# Nanobody design against a Bacteriovoracales cytidine deaminase

The target is cytidine deaminase from Bacteriovoracales, possibly a single domain of it: MKEPVSDIVQKAFKLAQKARENAYADYSKVKVGAAMKAKGSDELFYGANVEVVVNGASVCAERSAVSGMVTGLGGKPELEFVVVCSNTKPALYPCGVCLQVMSEFCSPELDIYIANKDEILEKVKFKDLMPNQYSELPKVLDE

The starting nanobody, numbered sequentially along the chain, is: EVQLVESGGGLVQAGGSLRLSCVASGIDIDFNQLAWYRQPPGNERDWVATIMGGVTRYADSVKGRFTVSRDNAKNTLYLQMNSLEPEDTATYYCWDRDSNIWGQGTLVTVSS

Backbone model:
């Protein structure tokens, strides 16, 4: 990323890097760390992916971090930004499950910083990754 | 269960075009991170292109020649390959990040 990021985003990136190093990913070797900040709080929350052999039981880094944020702040905090750090080429965007969970706690304008293990590479908006999100459950049709 | 099935590979002359398809089941392609990789004969699997929502990214070696896209109605990921070169000869795979599932691959051979 050619433009500098704010000090708080850089601090979050360092936490995401540390979380990524601790990720449990023996099956895929894909290690992801995430860090995030809510509006109205300077506290940073972070998490790493926890991969298990059974599909569907694994926890992504972003979901782990959201769980920590809700535990720490309570209520329905609104995300200000998220940093996602992976050891892959190319660096990973949040997965669809994580985007769905994050959508409960953010506006479409949420800044998401995508990083590899060494540097922040780009900033994208939540809406660019999830442009056609469902905002309500589908109507059930009469049979 | 997630399944990815590639098709559209074949023999093509240098300078030609091909469109690869990857039909997905068990996932919604709008919400998952999907990618194309290729494995040249005797070499490691290399990243080609990624699509996630409205965001696309490309390896430098294919930028400007290849376009990744999707058709939500058919739950299908495409790779449009233009201006093909002999160096593009490889087995092309699609990959779903969320499930870590790969397709079986489709062979593309570019003759001079």
């Amino acid at each position: 990323m050619k433009e500098p990021v704010s000090d708080i985003v850089q601090k979050a990136f360092k936490l995401a890097q540390k979380a990524r190093e601790n990720a449990y990913a023996d099956y895929s070797k894909v290690k992801v760390g995430a860090a995030m900040k809510a509006k109205g709080s300077d506290e940073l929350f972070y998490g790493a992916n926890v991969e298990v052999v059974v599909n569907g039981a694994s926890v992504c880094a972003e979901r782990s971090a959201v769980s920590g944020m809700v535990t720490g702040l309570g209520g329905k905090p609104e995300l200000e930004f998220v940093v996602v750090c992976s050891n892959t080429k190319p660096a990973l965007y949040p997965c669809g499950v994580c985007l769905q969970v994050m959508s409960e706690f953010c506006s479409p304008e949420l800044d998401i910083y995508i990083a590899n293990k060494d540097e922040i590479l780009e900033k994208v908006k939540f809406k660019d990754l999830m442009p056609n999100q469902y905002s309500e459950l589908p109507k059930v049709l009469d049979e | 269960e997630v399944q990815l099935v590639e098709s559209g590979g074949g023999l093509v002359q240098a300078g030609g075009s091909l469109r690869l398809s990857c039909v997905a089941s068990g996932i919604d392609i709008d919400f998952n991170q999907l990618a194309w990789y290729r494995q040249p004969p005797g070499n490691e699997r290399d990243w080609v292109a990624t699509i996630m929502g409205g965001v696309t990214r490309y390896a430098d070696s294919v930028k400007g020649r290849f376009t990744v896209s999707r058709d939500n109605a058919k739950n299908t990921l495409y790779l449009q390959m233009n201006s093909l070169e002999p160096e593009d000869t490889a087995t092309y795979y699609c990959w779903d990040r969320d499930s870590n599932i790969w397709g079986q691959g489709t062979l593309v051979t570019v003759s001079s």

All structures and outcomes here are computed predictions, and none has been tested by experiment.

## CDR2 and the target surface from Pro90 to Asp128

The first step, G54R in the binder's CDR2, is favored by the calculation over the starting design. Gly54 forms a backbone-to-backbone hydrogen bond with target Asp128. Arginine keeps that bond, lies against Asp128 and Pro131, and adds a salt bridge to Asp128, the likely source of the gain. Elsewhere, binder Tyr37 gains a hydrogen bond to the backbone of target Lys89, while binder Arg57 loses its packing against target Tyr93. This variant becomes the reference, the design that new swaps are made on and compared with.

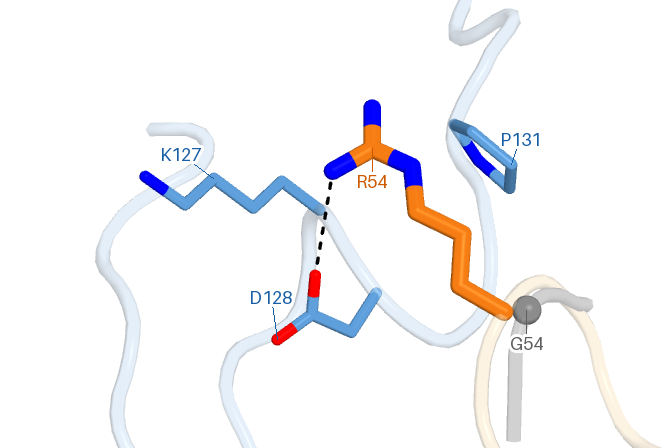
G54R near target Lys127, Asp128 and Pro131, with the old side chain in gray, the new one in orange and target residues in blue. Each close-up shows one of several predicted models, with close polar atoms joined by dashes; the discussion ignores those that don't recur across predictions.

T50V, also in CDR2, ranks about level with the reference and is not kept. Thr50 rests against target Tyr93, and the similarly sized but nonpolar valine reaches Pro90 as well. Other gains, including a salt bridge from binder Asp46 to target Lys89, may be offset in CDR3, where Trp95 loses target Leu92 and Asp98 loses target Cys95 and Gly96.

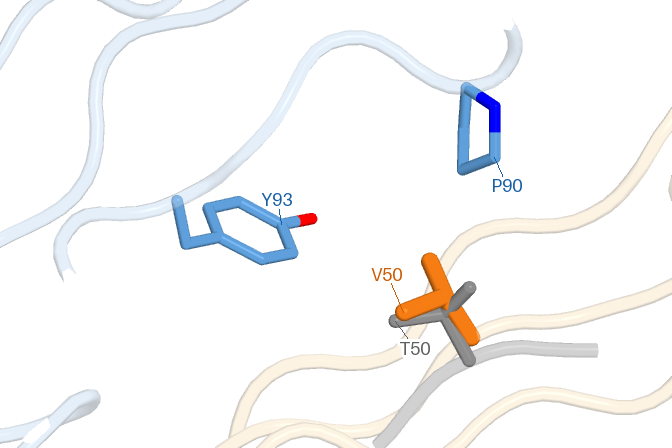
T50V beside target Pro90 and Tyr93.

## CDR1 and the polar contacts of CDR2 and CDR3

The next step combines F31M, R57Y and D98V, and it ranks far lower. In the reference, CDR1's Phe31 touches target Asn132, Arg57 forms a salt bridge with target Glu122, and Asp98 meets target Cys95 while hydrogen-bonding to the Gly96 backbone. The variant cannot be placed reliably on the target. Removing both charged side chains is a plausible cause, but no single swap can be blamed.

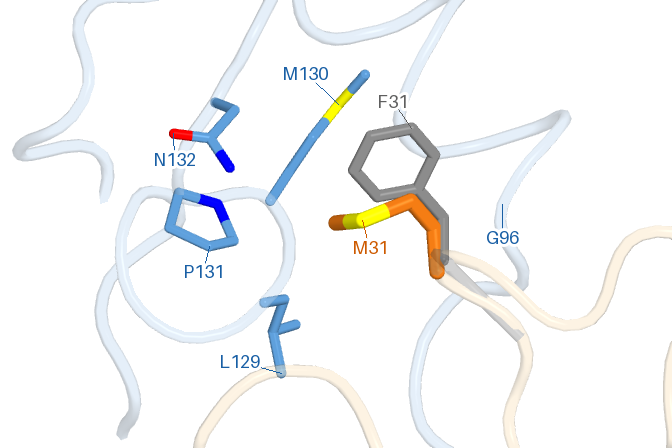
F31M with target Gly96, Met130, Pro131 and Asn132.

F31H with Q33L, both in CDR1, is strongly disfavored by the calculation. Again no dependable binding geometry emerges. Binder Gln33 lies against target Tyr93 and hydrogen-bonds to its backbone, which a leucine side chain cannot do. That loss may matter, though the more polar histidine replacing Phe31 could also contribute.

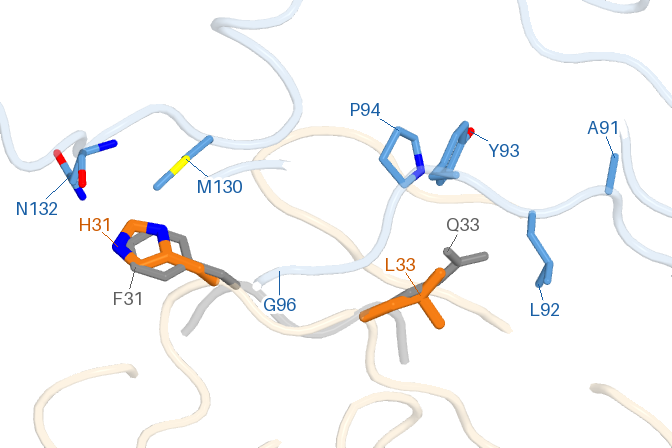
F31H and Q33L near target Leu92, Tyr93, Met130 and Asn132.

Pairing G53V with R54E in CDR2 gives a design that ranks far below the reference. The model cannot settle on a complex. Gly53 only grazes target Asp128, Leu129 and Pro131, and a branched valine may crowd them or strain the loop. Glutamate at 54 would replace the salt bridge to Asp128 with a like charge, so either swap could be responsible.

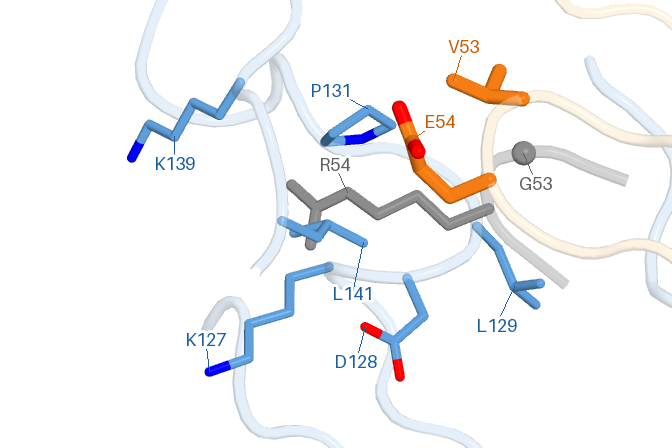
G53V and R54E near target Lys127, Asp128, Leu129 and Pro131.

## Around the target loop from Leu92 to Cys95

M52A in CDR2 together with R97Y in CDR3 is strongly favored by the calculation and becomes the reference. Met52 touches target Tyr93, Leu99 and Leu129, whereas alanine retains only Tyr93, and binder Thr50 also loses its packing against that ring. Tyr97 covers target Leu92 and Cys95, as Arg97 did. An aromatic ring may suit this largely nonpolar patch better than a flexible, charged chain. The contacts alone do not explain the gain, however, and neither swap can claim it separately.

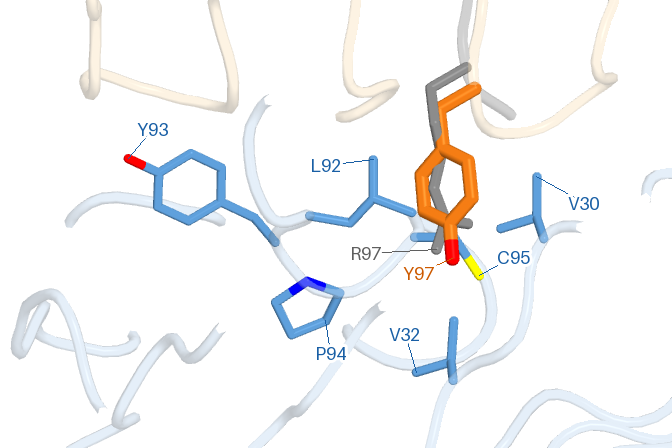
R97Y near target Val30, Leu92, Tyr93 and Cys95.

With F31W and D98P, the design ranks lower and is set aside. Phe31 now sits against target Met130 and Pro131. Tryptophan keeps Met130 and gains a backbone hydrogen bond with target Gly96, while binder Gln33 picks up target Leu92. Pro98 still meets target Cys95 but lacks the bond Asp98 made to Gly96. The additions apparently fail to offset the losses or proline's constraint on CDR3.

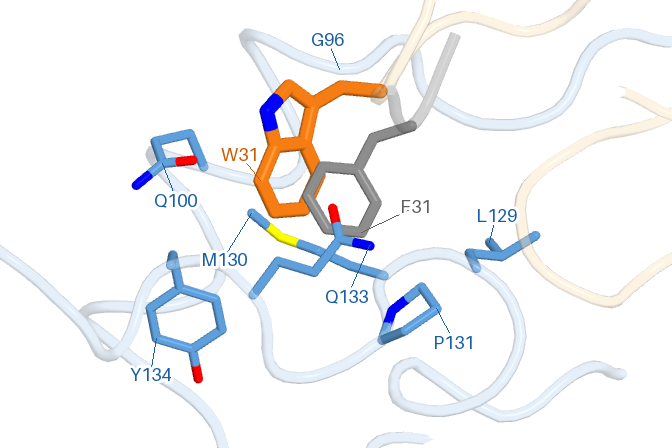
F31W near target Gly96, Leu129, Met130 and Pro131.

The calculation strongly disfavors the next step, A52G with Y97N. It finds no trustworthy placement for this variant. Glycine removes the methyl group that touches target Tyr93, and asparagine replaces the ring over target Leu92 and Cys95 with a short polar group. Together they probably leave too little nonpolar surface against this loop.

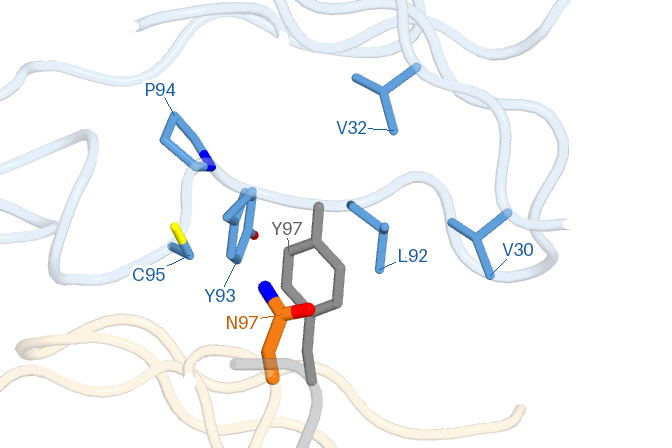
Y97N near target Val32, Leu92, Tyr93 and Cys95.

R54Y plus D98W ranks below the reference. Tyr54 preserves the backbone bond with target Asp128 and the contact with Pro131, but gives up the salt bridge and packing at Asp128. Trp98 touches target Cys95 and Val97 without bonding to Gly96, and binder Arg57 regains its packing against target Tyr93. Here, added aromatic surface seems a poor exchange for specific polar interactions.

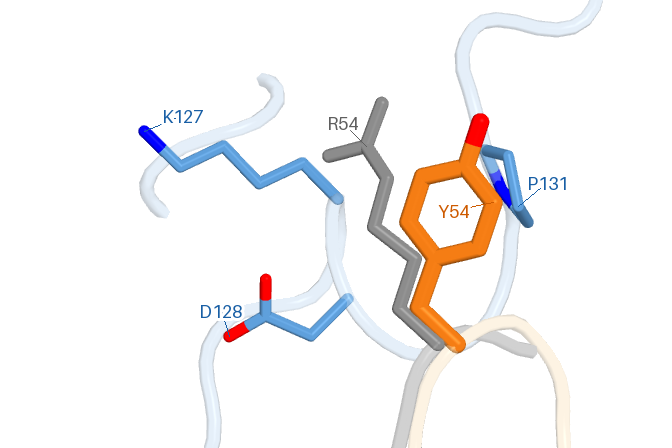
R54Y beside target Lys127, Asp128 and Pro131.

Q33F, T50Y and R57Y, applied together, rank far lower. The predicted complex is too uncertain to read contacts from. In the reference, Gln33 hydrogen-bonds to the backbone of target Tyr93, Thr50 brushes target Pro90 and Tyr93, and Arg57 bonds to both Tyr93 and Glu122. The new rings may crowd Tyr93 while also stripping away its polar partners.

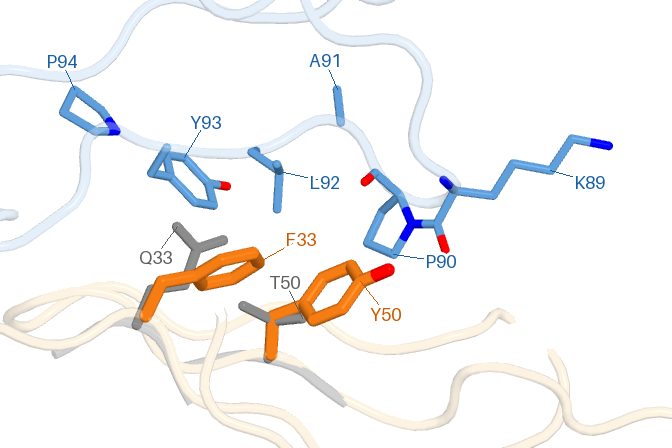
Q33F and T50Y, with the variant laid onto the earlier design's pose, near target Pro90, Leu92 and Tyr93.

## The target patch from Val124 to Pro131 and the CDR3 edge

A step combining F31M, V55L and N100Q ranks higher and is carried forward as the reference. In CDR2, Leu55 keeps valine's contacts with target Tyr93, Asp128 and Leu129 and extends to Val124. Met31 holds target Met130, although both it and binder Arg54 lose Pro131. In CDR3, Gln100 skims target Ser28, as asparagine did, and now Val30 too. Fuller hydrophobic packing by leucine is a reasonable explanation, but that swap is not tested alone.

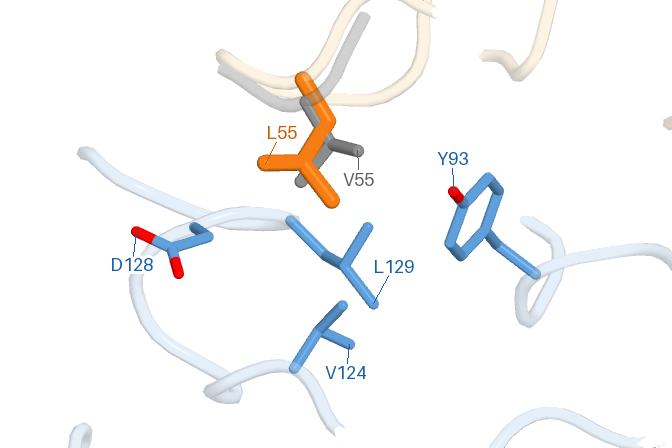
V55L among target Tyr93, Val124, Asp128 and Leu129.

R54A, W95L and D98N are, as a set, heavily disfavored by the calculation. Ala54 retains only the backbone bond with target Asp128. Leu95 makes no lasting contact where CDR3's tryptophan met target Leu92. Asn98 loses the bond to target Gly96 and hardly reaches Cys95, which binder Tyr97 loses as well. The drop probably reflects weakening in CDR2 and CDR3 at once.

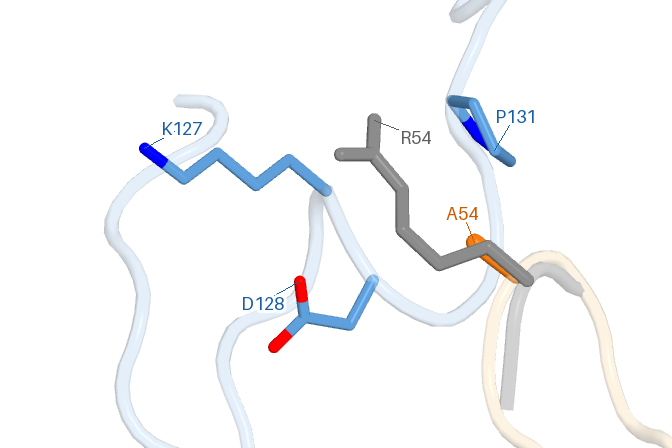
R54A beside target Lys127, Asp128 and Pro131.

## The flanks of CDR2 and position 98 of CDR3

Y58D leaves the ranking essentially unchanged, so the reference stands. Neither tyrosine nor aspartate at this CDR2 position makes sustained contact with the target, which probably explains why such a different side chain matters so little.

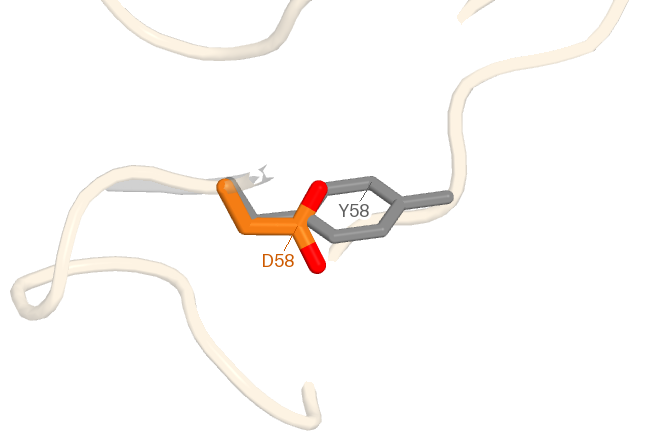
Y58D, with no target residue close enough to be drawn.

D98G on its own ranks lower and is dropped. Glycine loses the hydrogen bond to the backbone of target Gly96 and only brushes Cys95. This isolates a contribution from Asp98, in keeping with the lower rank of every other variant that replaces it. Added loop flexibility may share the blame, since the T50V variant loses the same contacts without falling in rank.

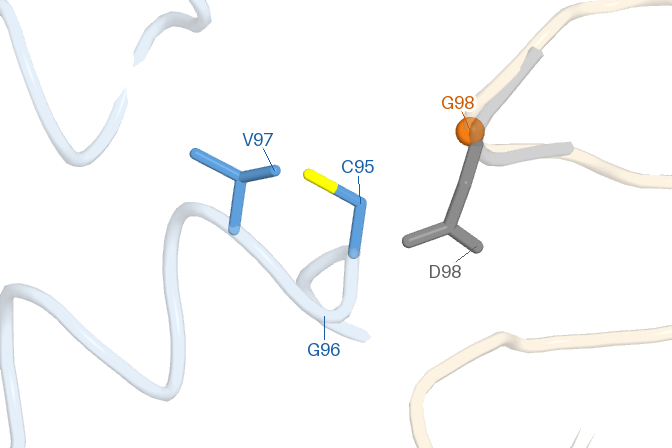
D98G near target Cys95, Gly96 and Val97.

The calculation neither favors nor disfavors T50L, and the reference stays. Thr50 makes only glancing contact with target Pro90, while leucine settles against Tyr93. As with valine, extra nonpolar contact here brings no evident benefit.

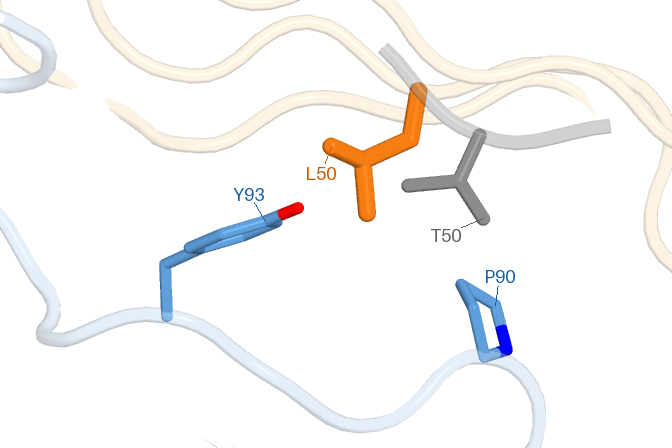
T50L beside target Pro90 and Tyr93.

## The whole interface

The best design carries F31M, M52A, G54R, V55L, R97Y and N100Q. It ranks far higher than the start, and its interface is predicted with confidence.

Its sequence is: EVQLVESGGGLVQAGGSLRLSCVASGIDIDMNQLAWYRQPPGNERDWVATIAGRLTRYADSVKGRFTVSRDNAKNTLYLQMNSLEPEDTATYYCWDYDSQIWGQGTLVTVSS

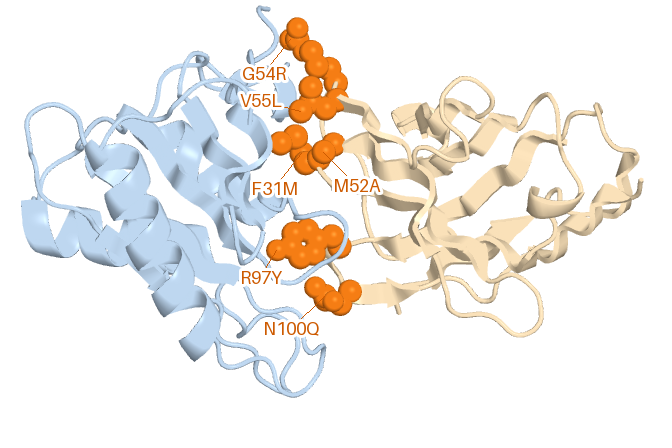
The final complex, with the target in pale blue, the binder in pale orange and the side chains that differ from the start as orange spheres.

The predictions favor a binder that encloses the target loop around Tyr93. Small Ala52 and hydrophobic Leu55 lie against that ring, with Leu55 also reaching target Val124 and Leu129. Aromatic Trp95 and Tyr97 cover target Leu92, and Tyr97 extends to Cys95. Toward the edges, binder Met31 meets target Met130, and framework Tyr37 and Trp47 meet target Lys89 and Pro90.

Around this core, the calculation prefers matched polar partners: Arg54 for target Asp128, Arg57 for target Glu122 and Tyr93, Gln33 for the Tyr93 backbone, and Asp98 for the Gly96 backbone. Single swaps support Arg54 and Asp98, while most other preferences rest on combined swaps and are less certain.

Binder position 58 accepts aspartate and position 50 accepts valine or leucine, with no predicted gain. The predictions argue against replacing Asp98, removing or reversing the charge at 54, crowding target Tyr93 with several aromatic rings, and trimming positions 52 and 97 together to glycine and a short polar residue.